The binder covers a patch of a bacterial histidine kinase where a helix bearing aromatic and other nonpolar side chains lies beside polar strand residues and several loops. The binder itself is a helical minibinder of 80 residues.

Target sequence: MKMSKAAKFDEFLSSNNINCFSKEEIDNEMHSIVYRAHMEVSSQNLPTMIVLDDSIYTMIQVRVAAGVVNAGNREGVLMHINELNKKYKVFKYYEGDNGDICLDSCITTTDEGFEAPVIHTVIDVILKHLVEEYPVLMRKVWGN

Starting binder sequence: SMLEHIKDKYLFFKDGLEYGDPAEVLRYLEAALEEIEREAEEAGEPFSEEEKEVLAKLEEIREILKKKAEEERKKKAANN

Co-folded model of the target and the binder:
């Protein structure tokens, strides 16, 4: 019996003494399991989640800023994040339904191909990027 | 939820304190506080203790912004 993505990730977390995630099982067709934590960036704790399910997709999602996009700043913010999306391979920014600035990374693997350390590496890449980018992004939000 | 809404506003204005123009941020913050109060009155529910704690943090930001905006006005007046 092959291990699921979630079983592999649980083993990785336990083996590395990582206890910052809360885990929620979703009663849905894809048997989604959501791991929630926070990413410390510029004195903010950004909600971060990893979604594992029966599909070939693993989603890492960061809510970079909640409800910050408005009519006055939307054009400048969207142009800026479009430039970031052109520059970086591993993640994409977008405006969410409620003016959020969101960042997603999608990793495509089978259960056999899933490697939990890759998830941790991608999260670290995102963190290092956001440490540098968050002040720049907030200047677009508040000041242009 | 109301609590999540208030927490999101706190984070927004915490960034505004650092990155925004104080007088402008203050205007937006005062408008947001009025909206939150209006929504609570319409719902007919008093703020929870947790909501009150976050609102107190927003009030602290408001006081800091007031001081910063006043300092900017004094600098402009002294330079005239």
């Amino acid at each position: 019996m092959k291990m699921s993505k979630a079983a592999k990730f649980d083993e990785f977390l336990s083996s590395n003494n990582i206890n910052c995630f809360s885990k929620e099982e979703i009663d849905n067709e894809m048997h989604s399991i959501v791991y929630r934590a926070h990413m410390e960036v510029s004195s903010q704790n950004l909600p971060t989640m990893i979604v594992l399910d029966d599909s070939i997709y693993t989603m890492i999602q960061v809510r970079v800023a909640a409800g910050v996009v408005n009519a006055g700043n939307r054009e400048g913010v969207l142009m800026h994040i479009n430039e970031l999306n052109k520059k970086y391979k591993v993640f994409k920014y977008y405006e969410g339904d409620n003016g959020d600035i969101c960042l997603d990374s999608c990793i495509t693997t089978t259960d056999e191909g899933f490697e939990a350390p890759v998830i941790h590496t991608v999260i670290d890449v995102i963190l290092k990027h956001l440490v540098e980018e968050y002040p720049v992004l907030m200047r677009k939000v508040w000041g242009n | 939820s109301m609590l999540e809404h208030i927490k999101d506003k706190y984070l927004f204005f915490k960034d505004g304190l650092e990155y925004g123009d104080p007088a402008e941020v203050l205007r937006y913050l005062e408008a947001a506080l009025e909206e939150i109060e209006r929504e609570a009155e319409e719902a007919g529910e008093p703020f929870s203790e947790e909501e009150k704690e976050v609102l107190a943090k927003l009030e602290e930001i408001r006081e800091i912004l007031k001081k910063k905006a006043e300092e900017e006005r004094k600098k402009k007046a002294a330079n005239n």

Every structure here, and every gain or loss in binding, comes from computation and has not been checked by experiment.

At the start, the binder's first helix supplies most of the interface, reaching from the target's R63 and A66, past S43 and Q44, to the helical stretch between Y134 and W142. Each variant carries a mutation in the binder and is compared with the parent, meaning the best design so far. A mutation is carried forward only when its variant becomes the parent.

What does G16A do in the first helix? The variant comes out behind in the prediction. The parent's G16 just grazes the target's W142, and with alanine the binder cannot be placed reliably. Glycine has no side chain, so one inference is that even a methyl group crowds this spot.

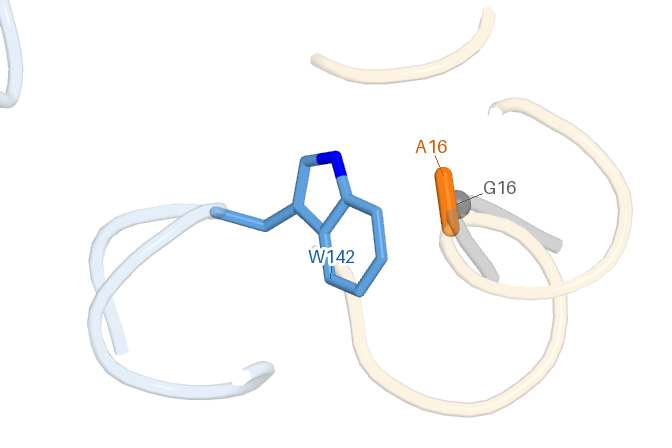
G16A beside the target's W142, with the old residue in gray, the new one in orange and the target in blue. In every panel, a dashed line is a polar contact in that particular model; only those that persist from model to model count as bonds in the text.

How does F13D, in the same helix, compare with the parent? It is a poorer predicted binder. The binder's F13 rests against the target's W142, whereas the variant has no dependable bound structure. Aspartate is short, charged and costly to remove from water, so it probably cannot replace a phenyl ring against tryptophan.

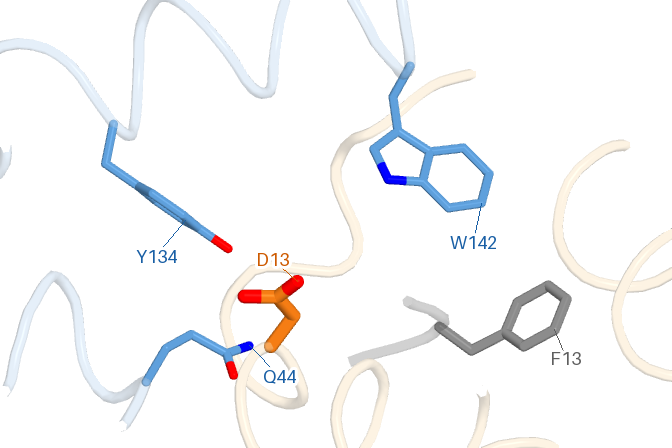
F13D laid onto the parent's pose, with target residues Q44, Y134 and W142.

What follows from D15G? The variant is predicted to bind more weakly. In the parent, D15 hydrogen-bonds to the target's Q44 and Y134 and lies against Y134 and M138. The variant's placement is uncertain, but glycine has no side chain to make these contacts, and its flexibility may also loosen the first helix.

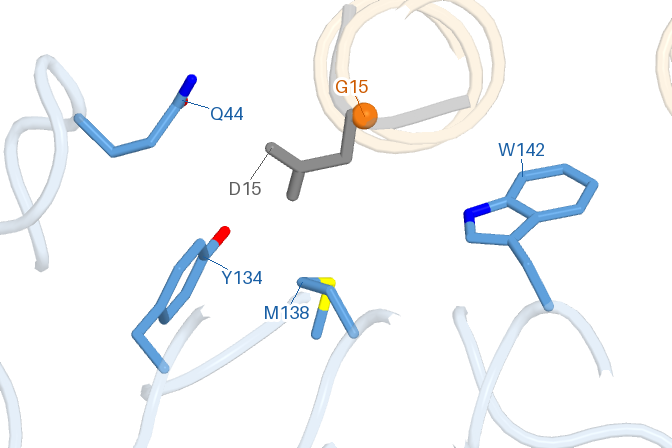
D15G with target residues Q44, Y134, M138 and W142.

Where does D8W, earlier in that helix, leave the design? It falls behind the parent in the prediction. The binder's D8 forms a salt bridge with the target's R63 and touches A66, and no convincing complex emerges with tryptophan. A bulky, uncharged ring plausibly suits this place beside an arginine less well than a small acid does.

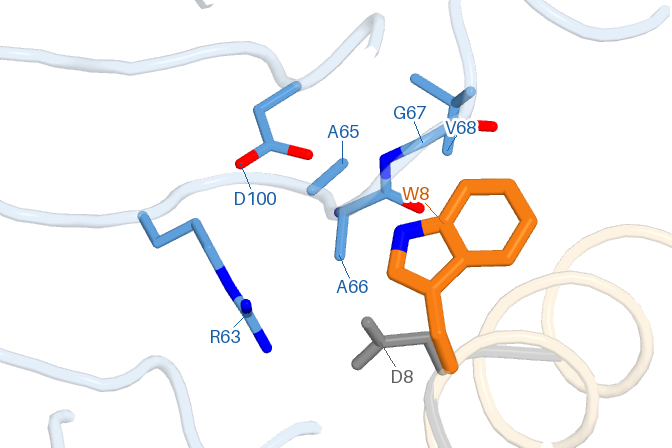
D8W overlaid on the parent's pose, near target residues including R63, A66 and V68.

How does K14A fare? Predicted binding weakens. From the first helix, K14 donates a hydrogen bond to the backbone of the target's S43. Alanine has neither the reach nor the donor group, which may explain the result, although the variant's model is too uncertain to show new contacts.

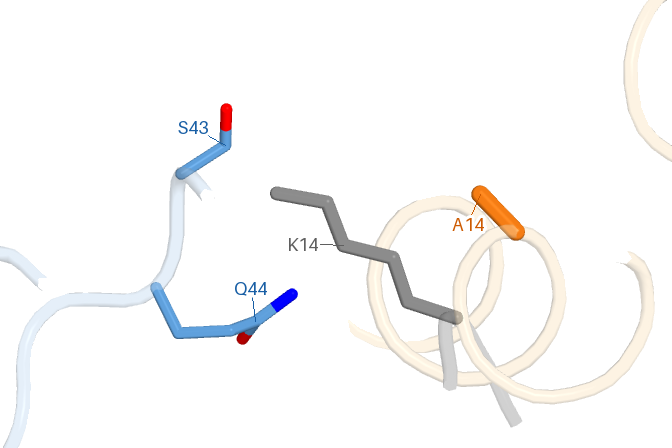
K14A with the target's S43 and Q44.

What happens with G16E? This variant is a poorer predicted binder than the parent. Glycine's light touch on the target's W142 gives way to an unresolved binding arrangement. As with alanine, lack of room is a likely cause, and glutamate would also bring a charge toward a nonpolar surface.

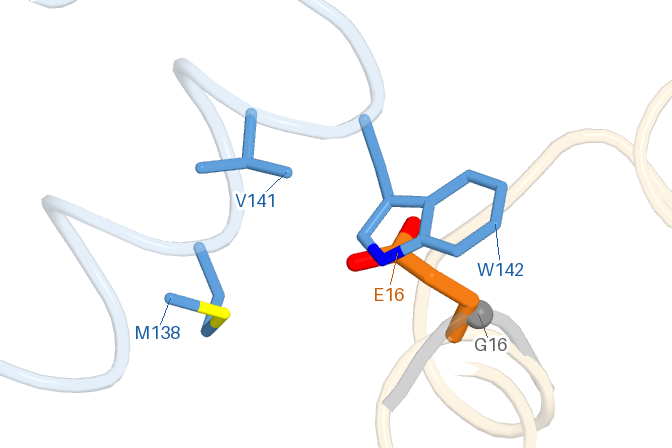
G16E set onto the parent's pose, with target residues M138, V141 and W142.

What is the effect of F12P? The design is expected to bind more weakly. The binder's F12 nestles against the target's V68 and W142, while the proline variant finds no trustworthy position. Proline removes the aromatic ring and lacks the backbone NH that a helix needs, so both lost packing and a distorted first helix could contribute.

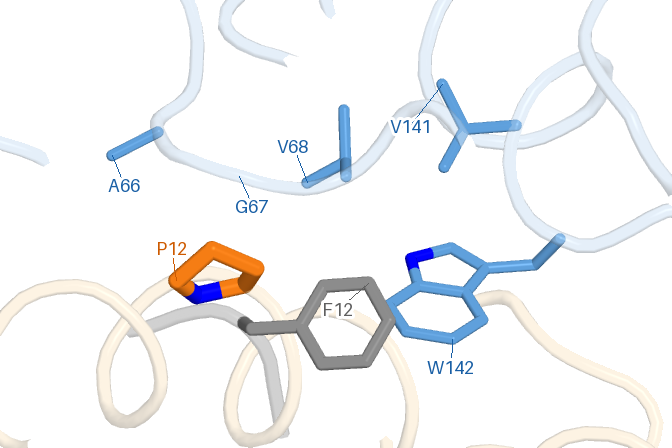
F12P among target residues including V68, V141 and W142.

How does the charge reversal K14D turn out? It comes out behind in the prediction. The parent's lysine bonds to the backbone of the target's S43, and the variant's contacts cannot be read with confidence. Aspartate, like alanine, cannot ordinarily donate to a backbone carbonyl through its side chain, so both results suggest that a long donor belongs here.

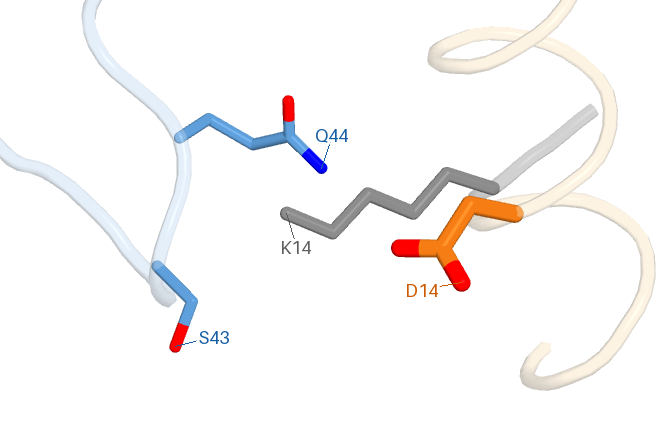
K14D with the target's S43 and Q44.

What does E34A do in the second helix? Predicted binding is about the same, and the parent stays. Neither glutamate nor alanine keeps up any contact with the target, which is consistent with a position outside the interface.

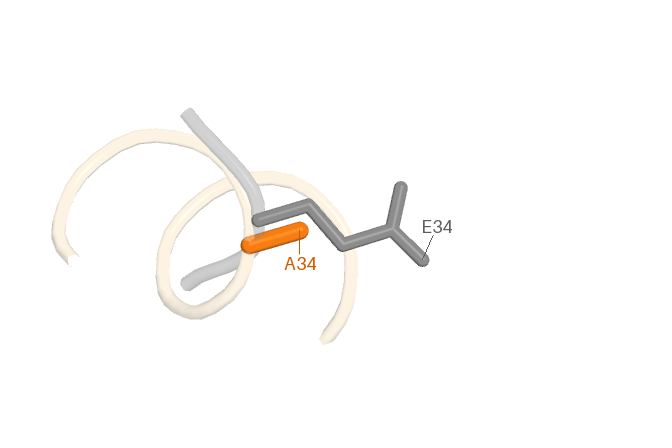
E34A, with no target residue near enough to be drawn.

How does E24K, also in the second helix, compare? The variant is predicted to bind more tightly and becomes the parent. E24 has no lasting contact with the target, but K24 hydrogen-bonds to the backbone of the target's W142. Lysine's amino group can donate to a carbonyl where glutamate cannot, so this added bond is the likely source of the gain.

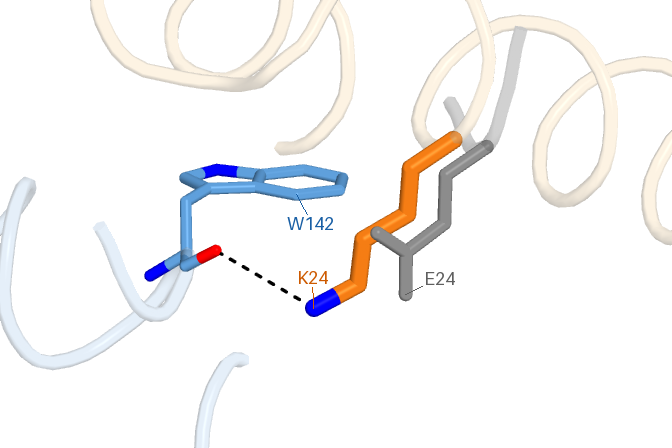
E24K beside the target's W142.

What comes of V25W at the next position? It is a far poorer predicted binder than the parent. The binder's V25 sits against the target's W142, and with tryptophan no credible bound arrangement is found. Both residues are hydrophobic, which points to size: an indole probably overfills a space that suits valine.

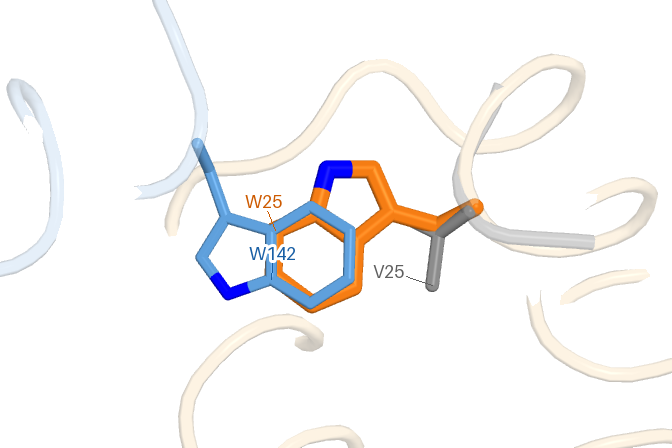
V25W laid onto the parent's pose, with the target's W142.

What about D21P, in the loop between the first two helices? It comes out ahead in the prediction and joins E24K in the parent. D21 makes no consistent target contact, while P21 brushes the target's W142. Elsewhere, the binder's L11 gains a backbone hydrogen bond to the target's Q44, and the binder's D15 now also rests against that glutamine. Proline restricts the backbone, so it may shape the loop in a way that seats the first helix better.

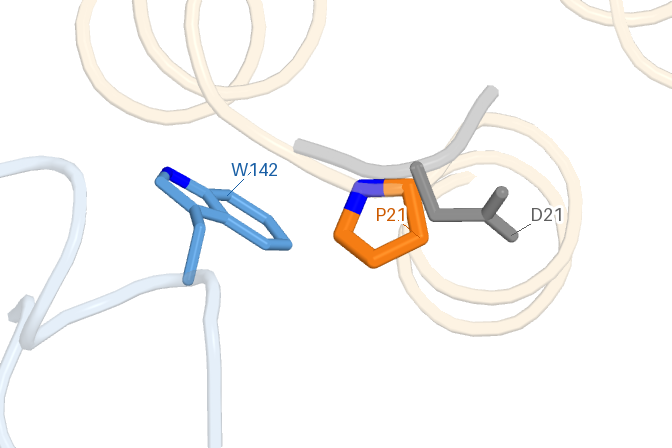
D21P near the target's W142.

How does D8E affect the design? The prediction is essentially level, so the parent keeps D8. Glutamate retains the contact with the target's A66 but loses the salt bridge to R63. That particular bridge therefore seems dispensable, and the earlier result with tryptophan may reflect bulk or the loss of negative charge in the area.

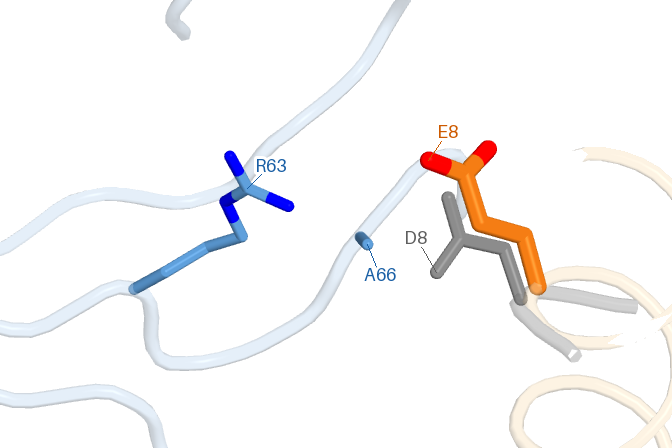
D8E with the target's R63 and A66.

Where does Y28M, in the second helix, stand against the parent? It is predicted to bind more weakly. Both tyrosine and methionine lie against the target's W142, and the binder's Y19 gains a contact with that residue. However, the binder's K24 loses its hydrogen bond to the W142 backbone, and its D15 no longer leans on the target's Q44. The rigid ring may support an alignment that flexible methionine lets slip.

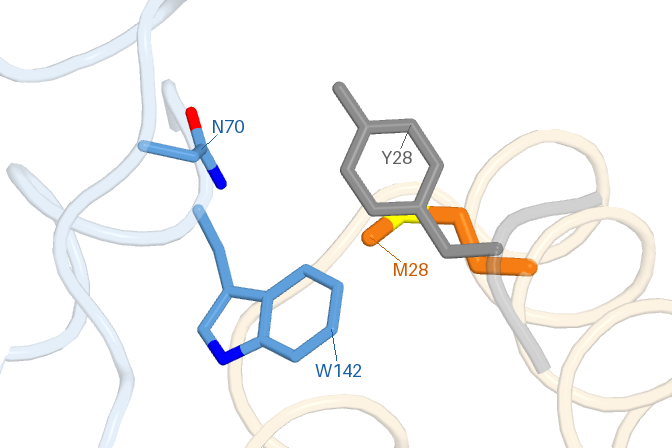
Y28M with the target's N70 and W142.

What does G20M do in the connecting loop? The variant comes out far behind in the prediction. The parent's G20 only skims the target's W142, and the methionine variant cannot be positioned with any certainty. A long side chain may collide with the target, or the turn may need backbone angles that glycine adopts most easily.

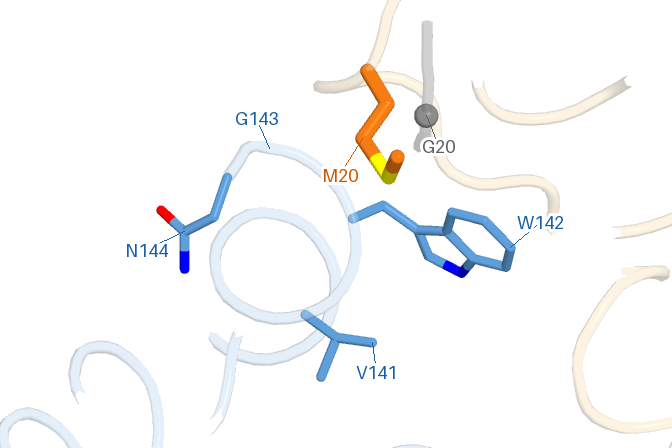
G20M overlaid on the parent's pose, with target residues V141, W142, G143 and N144.

How does L11N fare in the first helix? It is a better predicted binder and becomes the parent. Leucine and asparagine both touch the target's Q44 and make a backbone hydrogen bond to it, so the contacts do not explain the gain. A polar amide may simply be a more suitable neighbour for glutamine.

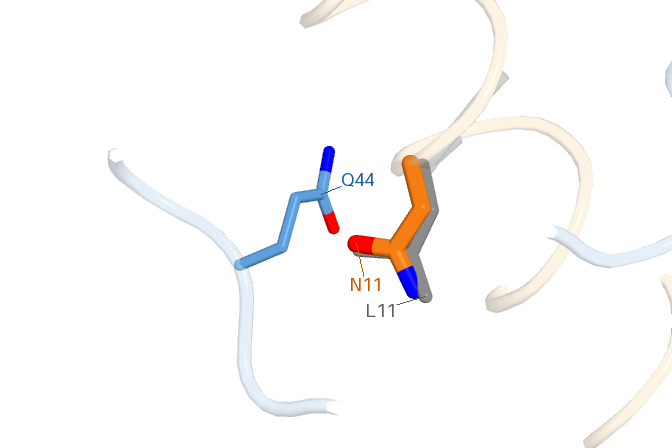
L11N beside the target's Q44.

What is the result of G16L? Predicted binding is much weaker, and the parent is retained. G16 makes only glancing contact with the target's W142, yet leucine leaves the binder without a reliable placement. Taken with alanine and glutamate, this suggests that the helix passes too close to the target to fit a side chain, whether charged or nonpolar.

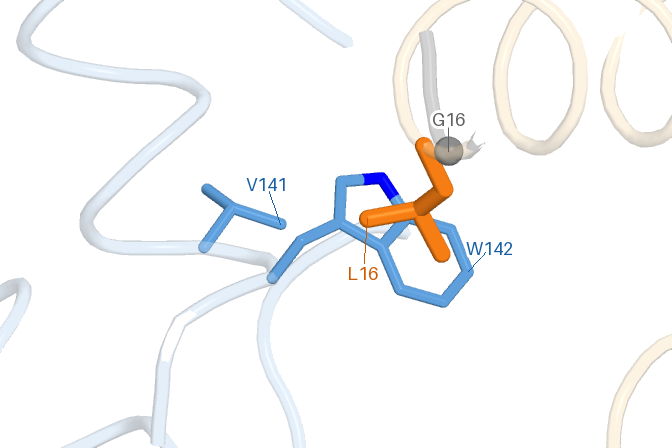
G16L set onto the parent's pose, with the target's V141 and W142.

The best design overall is L11N/D21P/E24K. It comes out far ahead of the starting binder in the prediction, and its interface is modelled with confidence.

Final binder sequence: SMLEHIKDKYNFFKDGLEYGPPAKVLRYLEAALEEIEREAEEAGEPFSEEEKEVLAKLEEIREILKKKAEEERKKKAANN

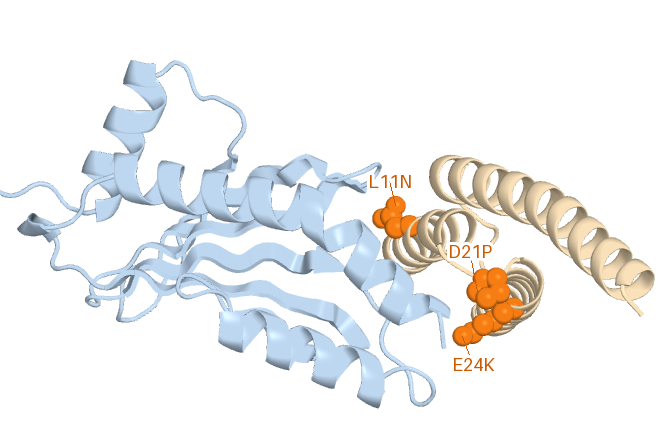
The whole final complex, with the target in pale blue, the binder in pale orange and the side chains of L11N/D21P/E24K as orange spheres.

Against this target, the predictions favor a binder that surrounds W142 with closely fitted nonpolar groups: aromatic rings at binder positions 12, 13 and 28, and a compact valine at 25. The binder's Y19 extends this cover over the target's P135, M138 and R139, although no variant tests it.

Around that core, they favor polar residues. Aspartate at binder position 15 bonds to the target's Q44 and Y134, while lysines at 14 and 24 reach the target's backbone at S43 and W142, respectively. Asparagine is preferred to leucine at 11, either acid serves at 8, and proline is preferred to aspartate at loop position 21.

The changes to avoid in the binder, by the same predictions, are adding side chains at G16 or G20, putting tryptophan at 8 or 25, giving up the core aromatic rings, and removing the hydrogen-bonding groups at 14 and 15. The two glycines deserve particular care, since their slight contact with the target appears to leave no space to fill.